A tryptophan offers its broad aromatic face from a helix of the target, a glycosyltransferase family 2 protein from Synechococcales. Leucines and phenylalanines lie nearby, and the site continues into more polar loops. Every structure and binding effect described here is computed, not measured.

Target sequence: MPSAPCVDVPPAAGISVRALLVLVAHHPPAEHVQRLSSCLNALAADVAYAVVVNDHRPGEAVEQLLPGAGMTLVQQANPGYGRAFNQLWQQWCAHHGVPPLVAVLNTDLSWAPGSLESLLAWLEHHPDVTAAIPQLRFPDGQRQFLCKRNPTLLALISRRFIPRRLKPRRLRRYDHWFTMRDHSYDQVFRSTYLSGCCLLMRGATVERIGGFDPRFFLYFEDADITRRLAAHGPTVNLPIATVWHHWGRGSYTNWRLTLVNLHSAWLYFRKWGLQWW

Starting binder: DELLIHIIFLALHLYAMAFGGDGEDDYYSDLGFSDDDEFRKFFRRLVRDYSDFFRNYFRRNFR

Backbone model:
Amino acid sequence: MPSAPCVDVPPAAGISVRALLVLVAHHPPAEHVQRLSSCLNALAADVAYAVVVNDHRPGEAVEQLLPGAGMTLVQQANPGYGRAFNQLWQQWCAHHGVPPLVAVLNTDLSWAPGSLESLLAWLEHHPDVTAAIPQLRFPDGQRQFLCKRNPTLLALISRRFIPRRLKPRRLRRYDHWFTMRDHSYDQVFRSTYLSGCCLLMRGATVERIGGFDPRFFLYFEDADITRRLAAHGPTVNLPIATVWHHWGRGSYTNWRLTLVNLHSAWLYFRKWGLQWW
Amino acid sequence: DELLIHIIFLALHLYAMAFGGDGEDDYYSDLGFSDDDEFRKFFRRLVRDYSDFFRNYFRRNFR
């Protein structure tokens, strides 16, 4: 069985890693890498980051992140978001043991210095909590509503196939309810479906549940892991720090990604049962 | 239950192939396929998953 090359860089002497940030990269643009590099360079010494590079081509901007990483996994294949995390997580734990906290991160994020450390400190003081998502915002400052109730068929159809302009009032209210907007996003609240774009997790719990379900290539792997984490303690919206999400507008019109999304939804409903609404 | 889920998602997949999706959804914009070969592998898996289910379902229930 071929395995991706893994490069391990031991932590500095006397430093115990309190948290691991796992970045899953797929051809990030140079501007995303530059913003991310600044954020990573400002991390506290006991917060390590690691990078999984999927579908790597030599000379990519992502290579700028590799020298500072505590571990890198560079591969030609694209095994999907969850599998990529699992592969690195397994290698990290084999080399270093299970860190108290672990996060999975997209490469299109940025944050102010100290922001992630504040989130980690909160989790250290709330040991029953198994996962958290910070306050995510678009670059223009608008809030992203990335906490959800467990997937339903109505939510899938509404959000994937019906443009906002065409939604009846009742369906828009359902969508608001589905995305937890009956709660204040300025408060901590429980949600069993947290977006995987920036998901902080209890390391011991991730190890206990076996990480992401590898059957999901893309989409719904976050719904699935959050639901499994929630069985072991609260999974929460944690609005004590902001993470900026530099999302590349409009790429979702790709029918190929819609087929992937539907396949993952199909797997999710087969695993957990069909919920209509 | 299993049959119903498969029929629903087959219909949704067929619809998406004909008309695409145009809703307001997803914030995972950076992931995709490395080339047409990767998509074809995914698509063959998709077709196989439906085919295997219906073949096994009919073998079990309608010998």

That tryptophan is Trp266. The 63-residue binder sets two helices against it and its neighbours, while the connecting loop reaches toward the target's Tyr81 and Glu221. Mutations are always in the binder, and the partners named for them belong to the target. Each variant is compared with the reference, the best design so far.

The first variant combines I8M, Y15R and F42L. In the first helix, Ile8 packs against Leu153 and Trp276, and Tyr15 against Phe161; in the second, Phe42 covers Leu259, Val260 and His263. It scores far below the reference. Met8 loses Trp276, Arg15 stays on Phe161, and Leu42 shifts toward Phe217. Poorer hydrophobic coverage may be responsible.

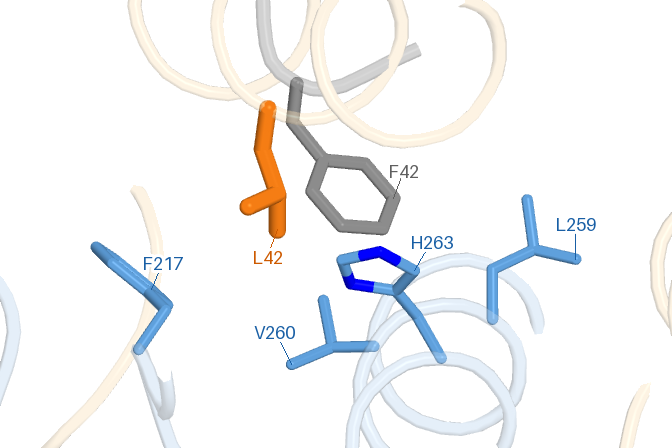
F42L beside the target's Phe217, Leu259, Val260 and His263, with the old side chain gray, the new one orange and target residues blue. In every panel, a dashed line is a polar contact in that particular model; only those that persist from model to model count as bonds in the text.

L31Y, G32T and F39T alter two loop residues that touch His26 and a second-helix ring lying on Trp255, Arg256 and Leu259. The variant comes out behind in the prediction. Tyr31 gains hydrogen bonds to Asn54 and Asn78, but Thr32 lacks glycine's backbone bond and Thr39 reaches only Arg256, losses that probably outweigh the gain.

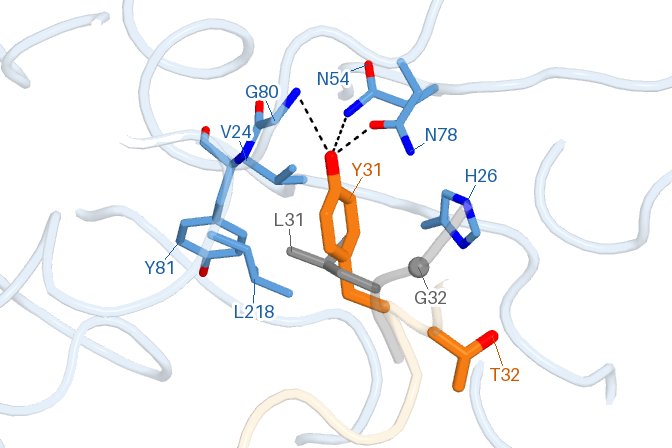
L31Y and G32T near the target's His26, Asn54, Asn78 and Tyr81.

G20K, G21V and Y27E replace two loop glycines that graze Phe161 and a tyrosine resting on Phe138, Leu146 and Trp247. Together they are predicted to stabilize the complex greatly, and all are kept. Lys20 lies on Trp255, Val21 packs against Phe161 with a backbone bond to Thr258, and Glu27 hydrogen-bonds to Ser195. Replacing glycines plausibly adds packing and steadies the loop, though no mutation is isolated.

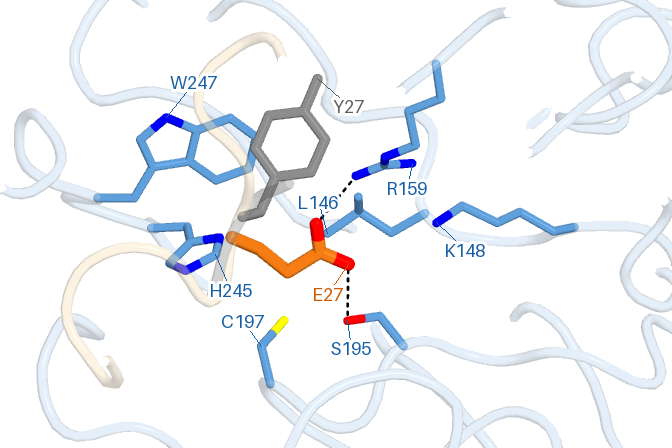
Y27E among the target's Leu146, Lys148, Ser195 and Trp247.

Next come D26Y, F39E and D49I. The binder's Asp26 pairs with Arg160 and bonds to Tyr219, Phe39 lies on the helix bearing Leu259, and Asp49 bonds to His263. This variant scores below the new reference. Tyr26 moves to Trp247 and Ile49 retains only Trp266. Glu39 forms a salt bridge with Arg256, apparently too little to repay the lost bonds and packing.

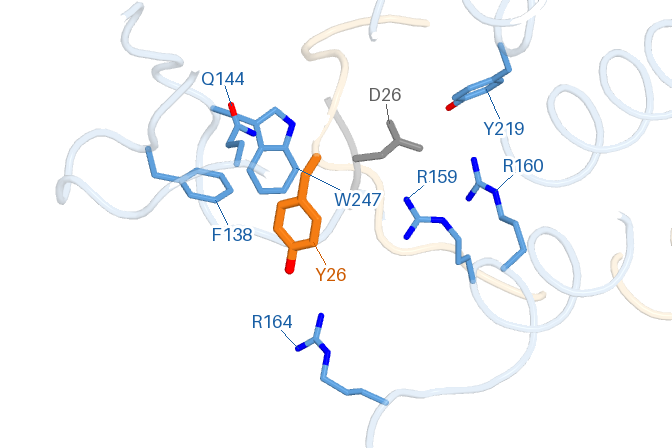
D26Y with the target's Arg160, Tyr219 and Trp247.

D22L, G32S, F42M and L46K change an aspartate bonded to the Trp255 backbone, the glycine bonded to His26, and two second-helix residues on His263. The prediction puts the variant far behind. Leu22 packs on Trp255 without the bond, Ser32 switches to Asn78, and Met42 leaves Leu259. Lys46 still touches His263, but its charge may be unwelcome beside a hydrophobic patch.

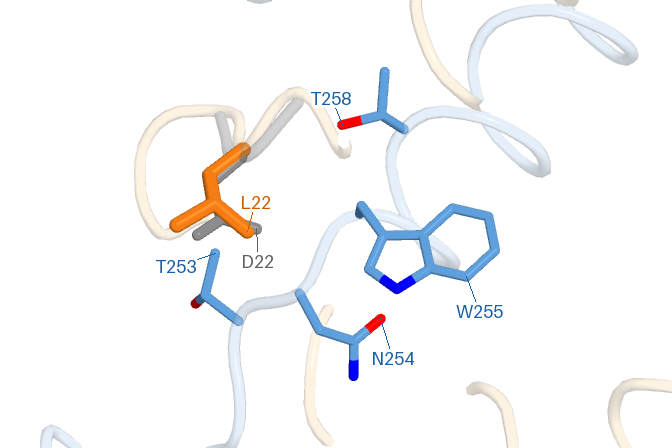
D22L beside the target's Asn254 and Trp255.

D22S, D25L, D26Q and F39D remove three loop aspartates, whose partners include Trp255, Gly250 and Arg160 respectively, along with the ring on Leu259. The set is predicted to destabilize the complex severely. Leu25 finds packing around Tyr219 and Leu257, but Ser22 only touches Thr253, Gln26 loses the salt bridge, and Asp39 holds just Arg256. The loop seems to depend on some of these polar anchors.

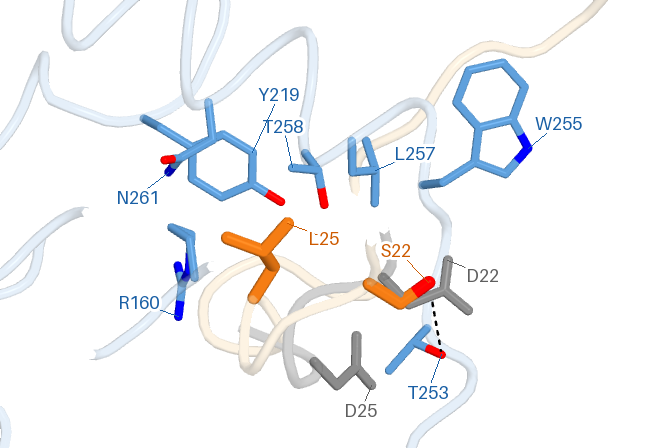
D25L and D22S, with the old binder overlaid on the new pose, near the target's Arg160, Tyr219, Thr253 and Leu257.

In H6W, F33S, E38N and D49T, the outgoing His6 bonds to Trp266, Phe33 packs against Phe217 and Val260, Glu38 bonds to His26 and Asn78, and Asp49 bonds to His263. The result scores well below the reference. Trp6 still packs on Trp266, as does Thr49, but Ser33 and Asn38 make no lasting contact. Emptying those two positions is a likely cost.

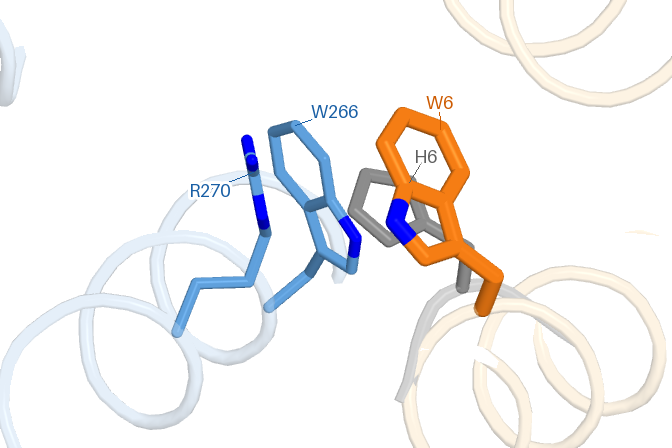
H6W against the target's Trp266 and Arg270.

H6W is also tried with E24L and D25L, which remove a loop salt bridge to Arg164 and a bond to Gly250. The variant scores level with the reference and is not kept. Trp6 rests on Trp266, Leu24 bonds to Arg160 through its backbone, and Leu25 makes only glancing contact. H6W and D25L thus look tolerable, pointing to their companions in the earlier losses.

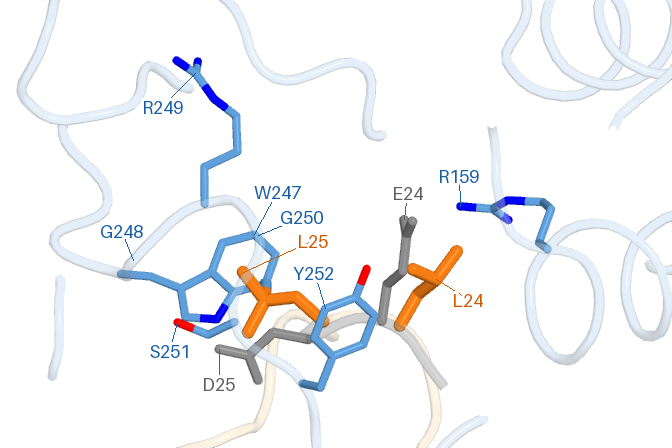
E24L and D25L near the target's Arg159, Trp247, Gly250 and Tyr252.

L31I, E38M and K41H change the leucine on Tyr81 and Leu218, the glutamate bonded to His26 and Asn78, and a lysine with no steady partner. This combination comes out behind in the prediction. Ile31 loses Tyr81, Met38 trades hydrogen bonds for packing, and His41 stays unengaged. Both the branched side chain and the methionine may suit this polar region poorly.

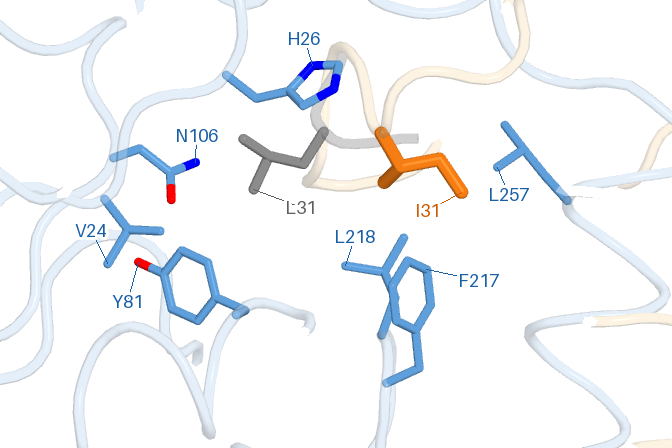
L31I near the target's Tyr81 and Leu218.

E2D, Y28K and L31Q replace an unengaged first-helix glutamate and two loop residues packed against Tyr81 and Leu218, with Tyr28 also bonded to Asp222. The variant scores above the reference and takes its place. Asp2 pairs with Arg270, Lys28 bridges Glu221 and Asp222, and Gln31 bonds to Asn106 and the Val24 backbone. Both loop residues keep their packing on Tyr81 and Leu218, so better matching of the pocket's charges and polar groups probably helps.

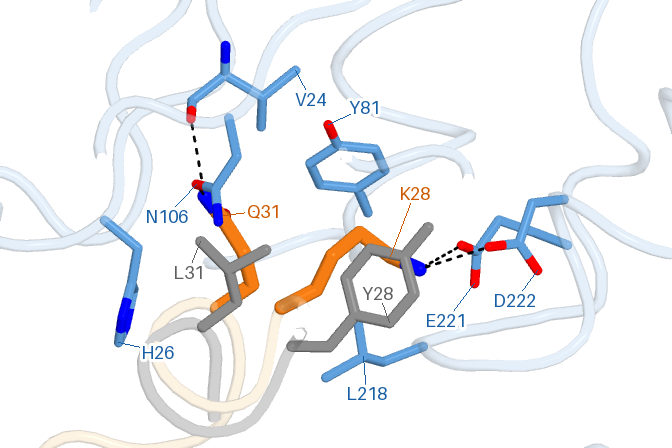
Y28K and L31Q among the target's Val24, Tyr81, Asn106, Glu221 and Asp222.

A16S, D26F and F42Q alter an alanine barely reaching Phe161, the aspartate paired with Arg160, and the ring over Leu259. They are predicted to destabilize the complex. Ser16 adds nothing, and Gln42 touches only Phe217. Phe26 packs widely but forfeits the salt bridge, suggesting again that charge matters more there than bulk.

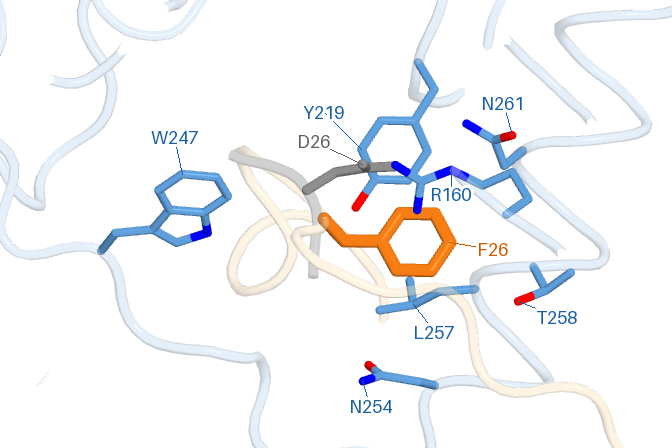
D26F among the target's Arg160, Tyr219, Leu257 and Asn261.

I5T, M17R, D30Y and F42R replace an isoleucine on Arg270 and Leu274, a methionine on Leu259, an aspartate bonded to Asn106, and the same ring. The variant falls far behind in the prediction. Thr5 barely engages, while Tyr30 enters the Tyr81 pocket. Arg17 sits on Trp255 and Leu259, and Arg42 on Phe217. Charges on hydrophobic surface and thinner packing are plausible causes.

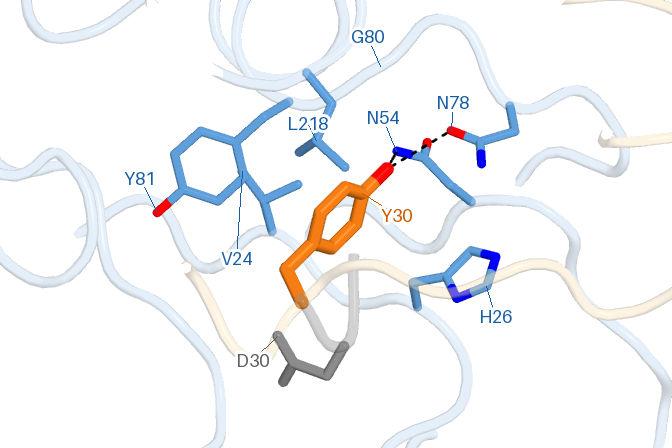
D30Y near the target's His26, Asn54, Asn78 and Tyr81.

With M17I, Q31R and R45V, the binder changes the methionine on Leu259, the glutamine in the pocket, and a second-helix arginine bonded to the Arg215 backbone. It scores below the reference. Ile17 keeps Leu259, but Val45 loses contact, and Arg31 retains only its Asn106 hydrogen bond. Glutamine's compact amide seems the better fit.

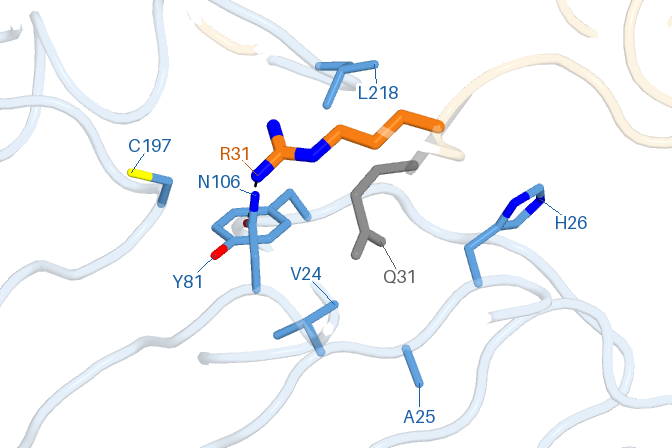
Q31R beside the target's Val24, Tyr81, Asn106 and Leu218.

H6S, F33P, F42Q and L46I replace the histidine bonded to Trp266, two rings that share Val260, and the leucine on His263. The variant comes out ahead in the prediction and becomes the reference. Ser6 preserves the bond, Pro33 keeps Phe217 and Val260, and Gln42 touches Phe217. Ile46 now reaches Leu259, perhaps covering for the departed Phe42, and proline may steady the loop. F42Q also appeared in a losing set, so its effect is unresolved.

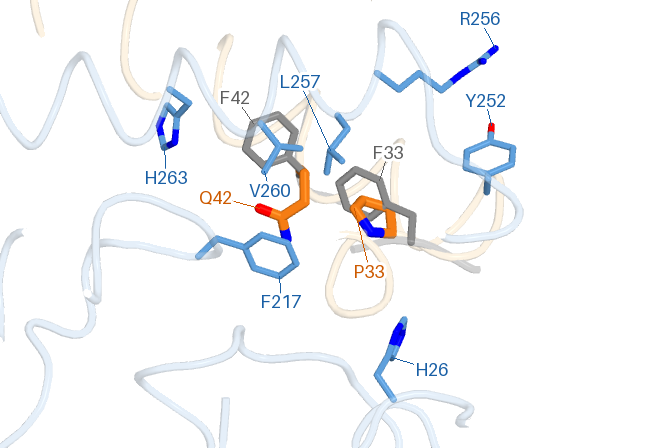
F33P and F42Q near the target's Phe217, Leu259's neighbour Val260, and His263.

D2E, H13T, P33F and Y57W change the aspartate paired with Arg270, a first-helix histidine bonded to Leu259 and His263, the proline on Phe217 and Val260, and a second-helix tyrosine with no steady partner. The prediction shows no real difference, and the reference stays. Glu2 keeps the salt bridge, Phe33 packs on Arg256, Leu257 and Val260, and Trp57 remains unengaged. Thr13 loses its bonds, and the contacts do not explain why no net cost appears.

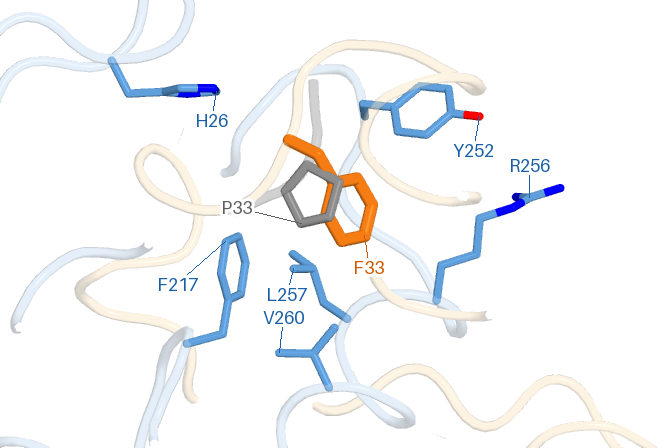
P33F beside the target's Phe217, Arg256, Leu257 and Val260.

The best design therefore carries E2D, H6S, G20K, G21V, Y27E, Y28K, L31Q, F33P, F42Q and L46I. It scores far above the start, with a confidently predicted interface.

Final binder: DDLLISIIFLALHLYAMAFKVDGEDDEKSDQGPSDDDEFRKQFRRIVRDYSDFFRNYFRRNFR

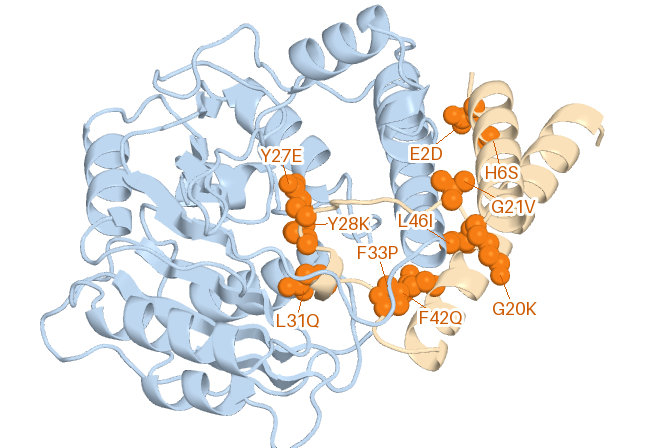
The final complex, with the target pale blue, the binder pale orange and side chains that differ from the start as orange spheres.

The predictions favor hydrophobic side chains along the target's helices. Binder Ile5, Ile8, Phe9 and Leu12 cover the strip around Leu262, Phe269 and Trp276, with the never-mutated Phe9 also reaching Trp266. Binder Val21 sits on Phe161, while Met17, Phe39 and Ile46 meet Leu259. In the loop, the predictions favor matched polar groups: an acid at 26 for Arg160, lysine at 28 for Glu221 and Asp222, and glutamine at 31 for Asn106. Position 33 accepts proline or phenylalanine against Val260, and position 6 is fairly permissive.

Because mutations always come in groups, the cautions are inferences. The predictions argue against small or acidic residues at binder position 39, aromatics at 26, and side chains at 32, and against giving up the hydrogen bonds of the binder's Glu38 and Asp49.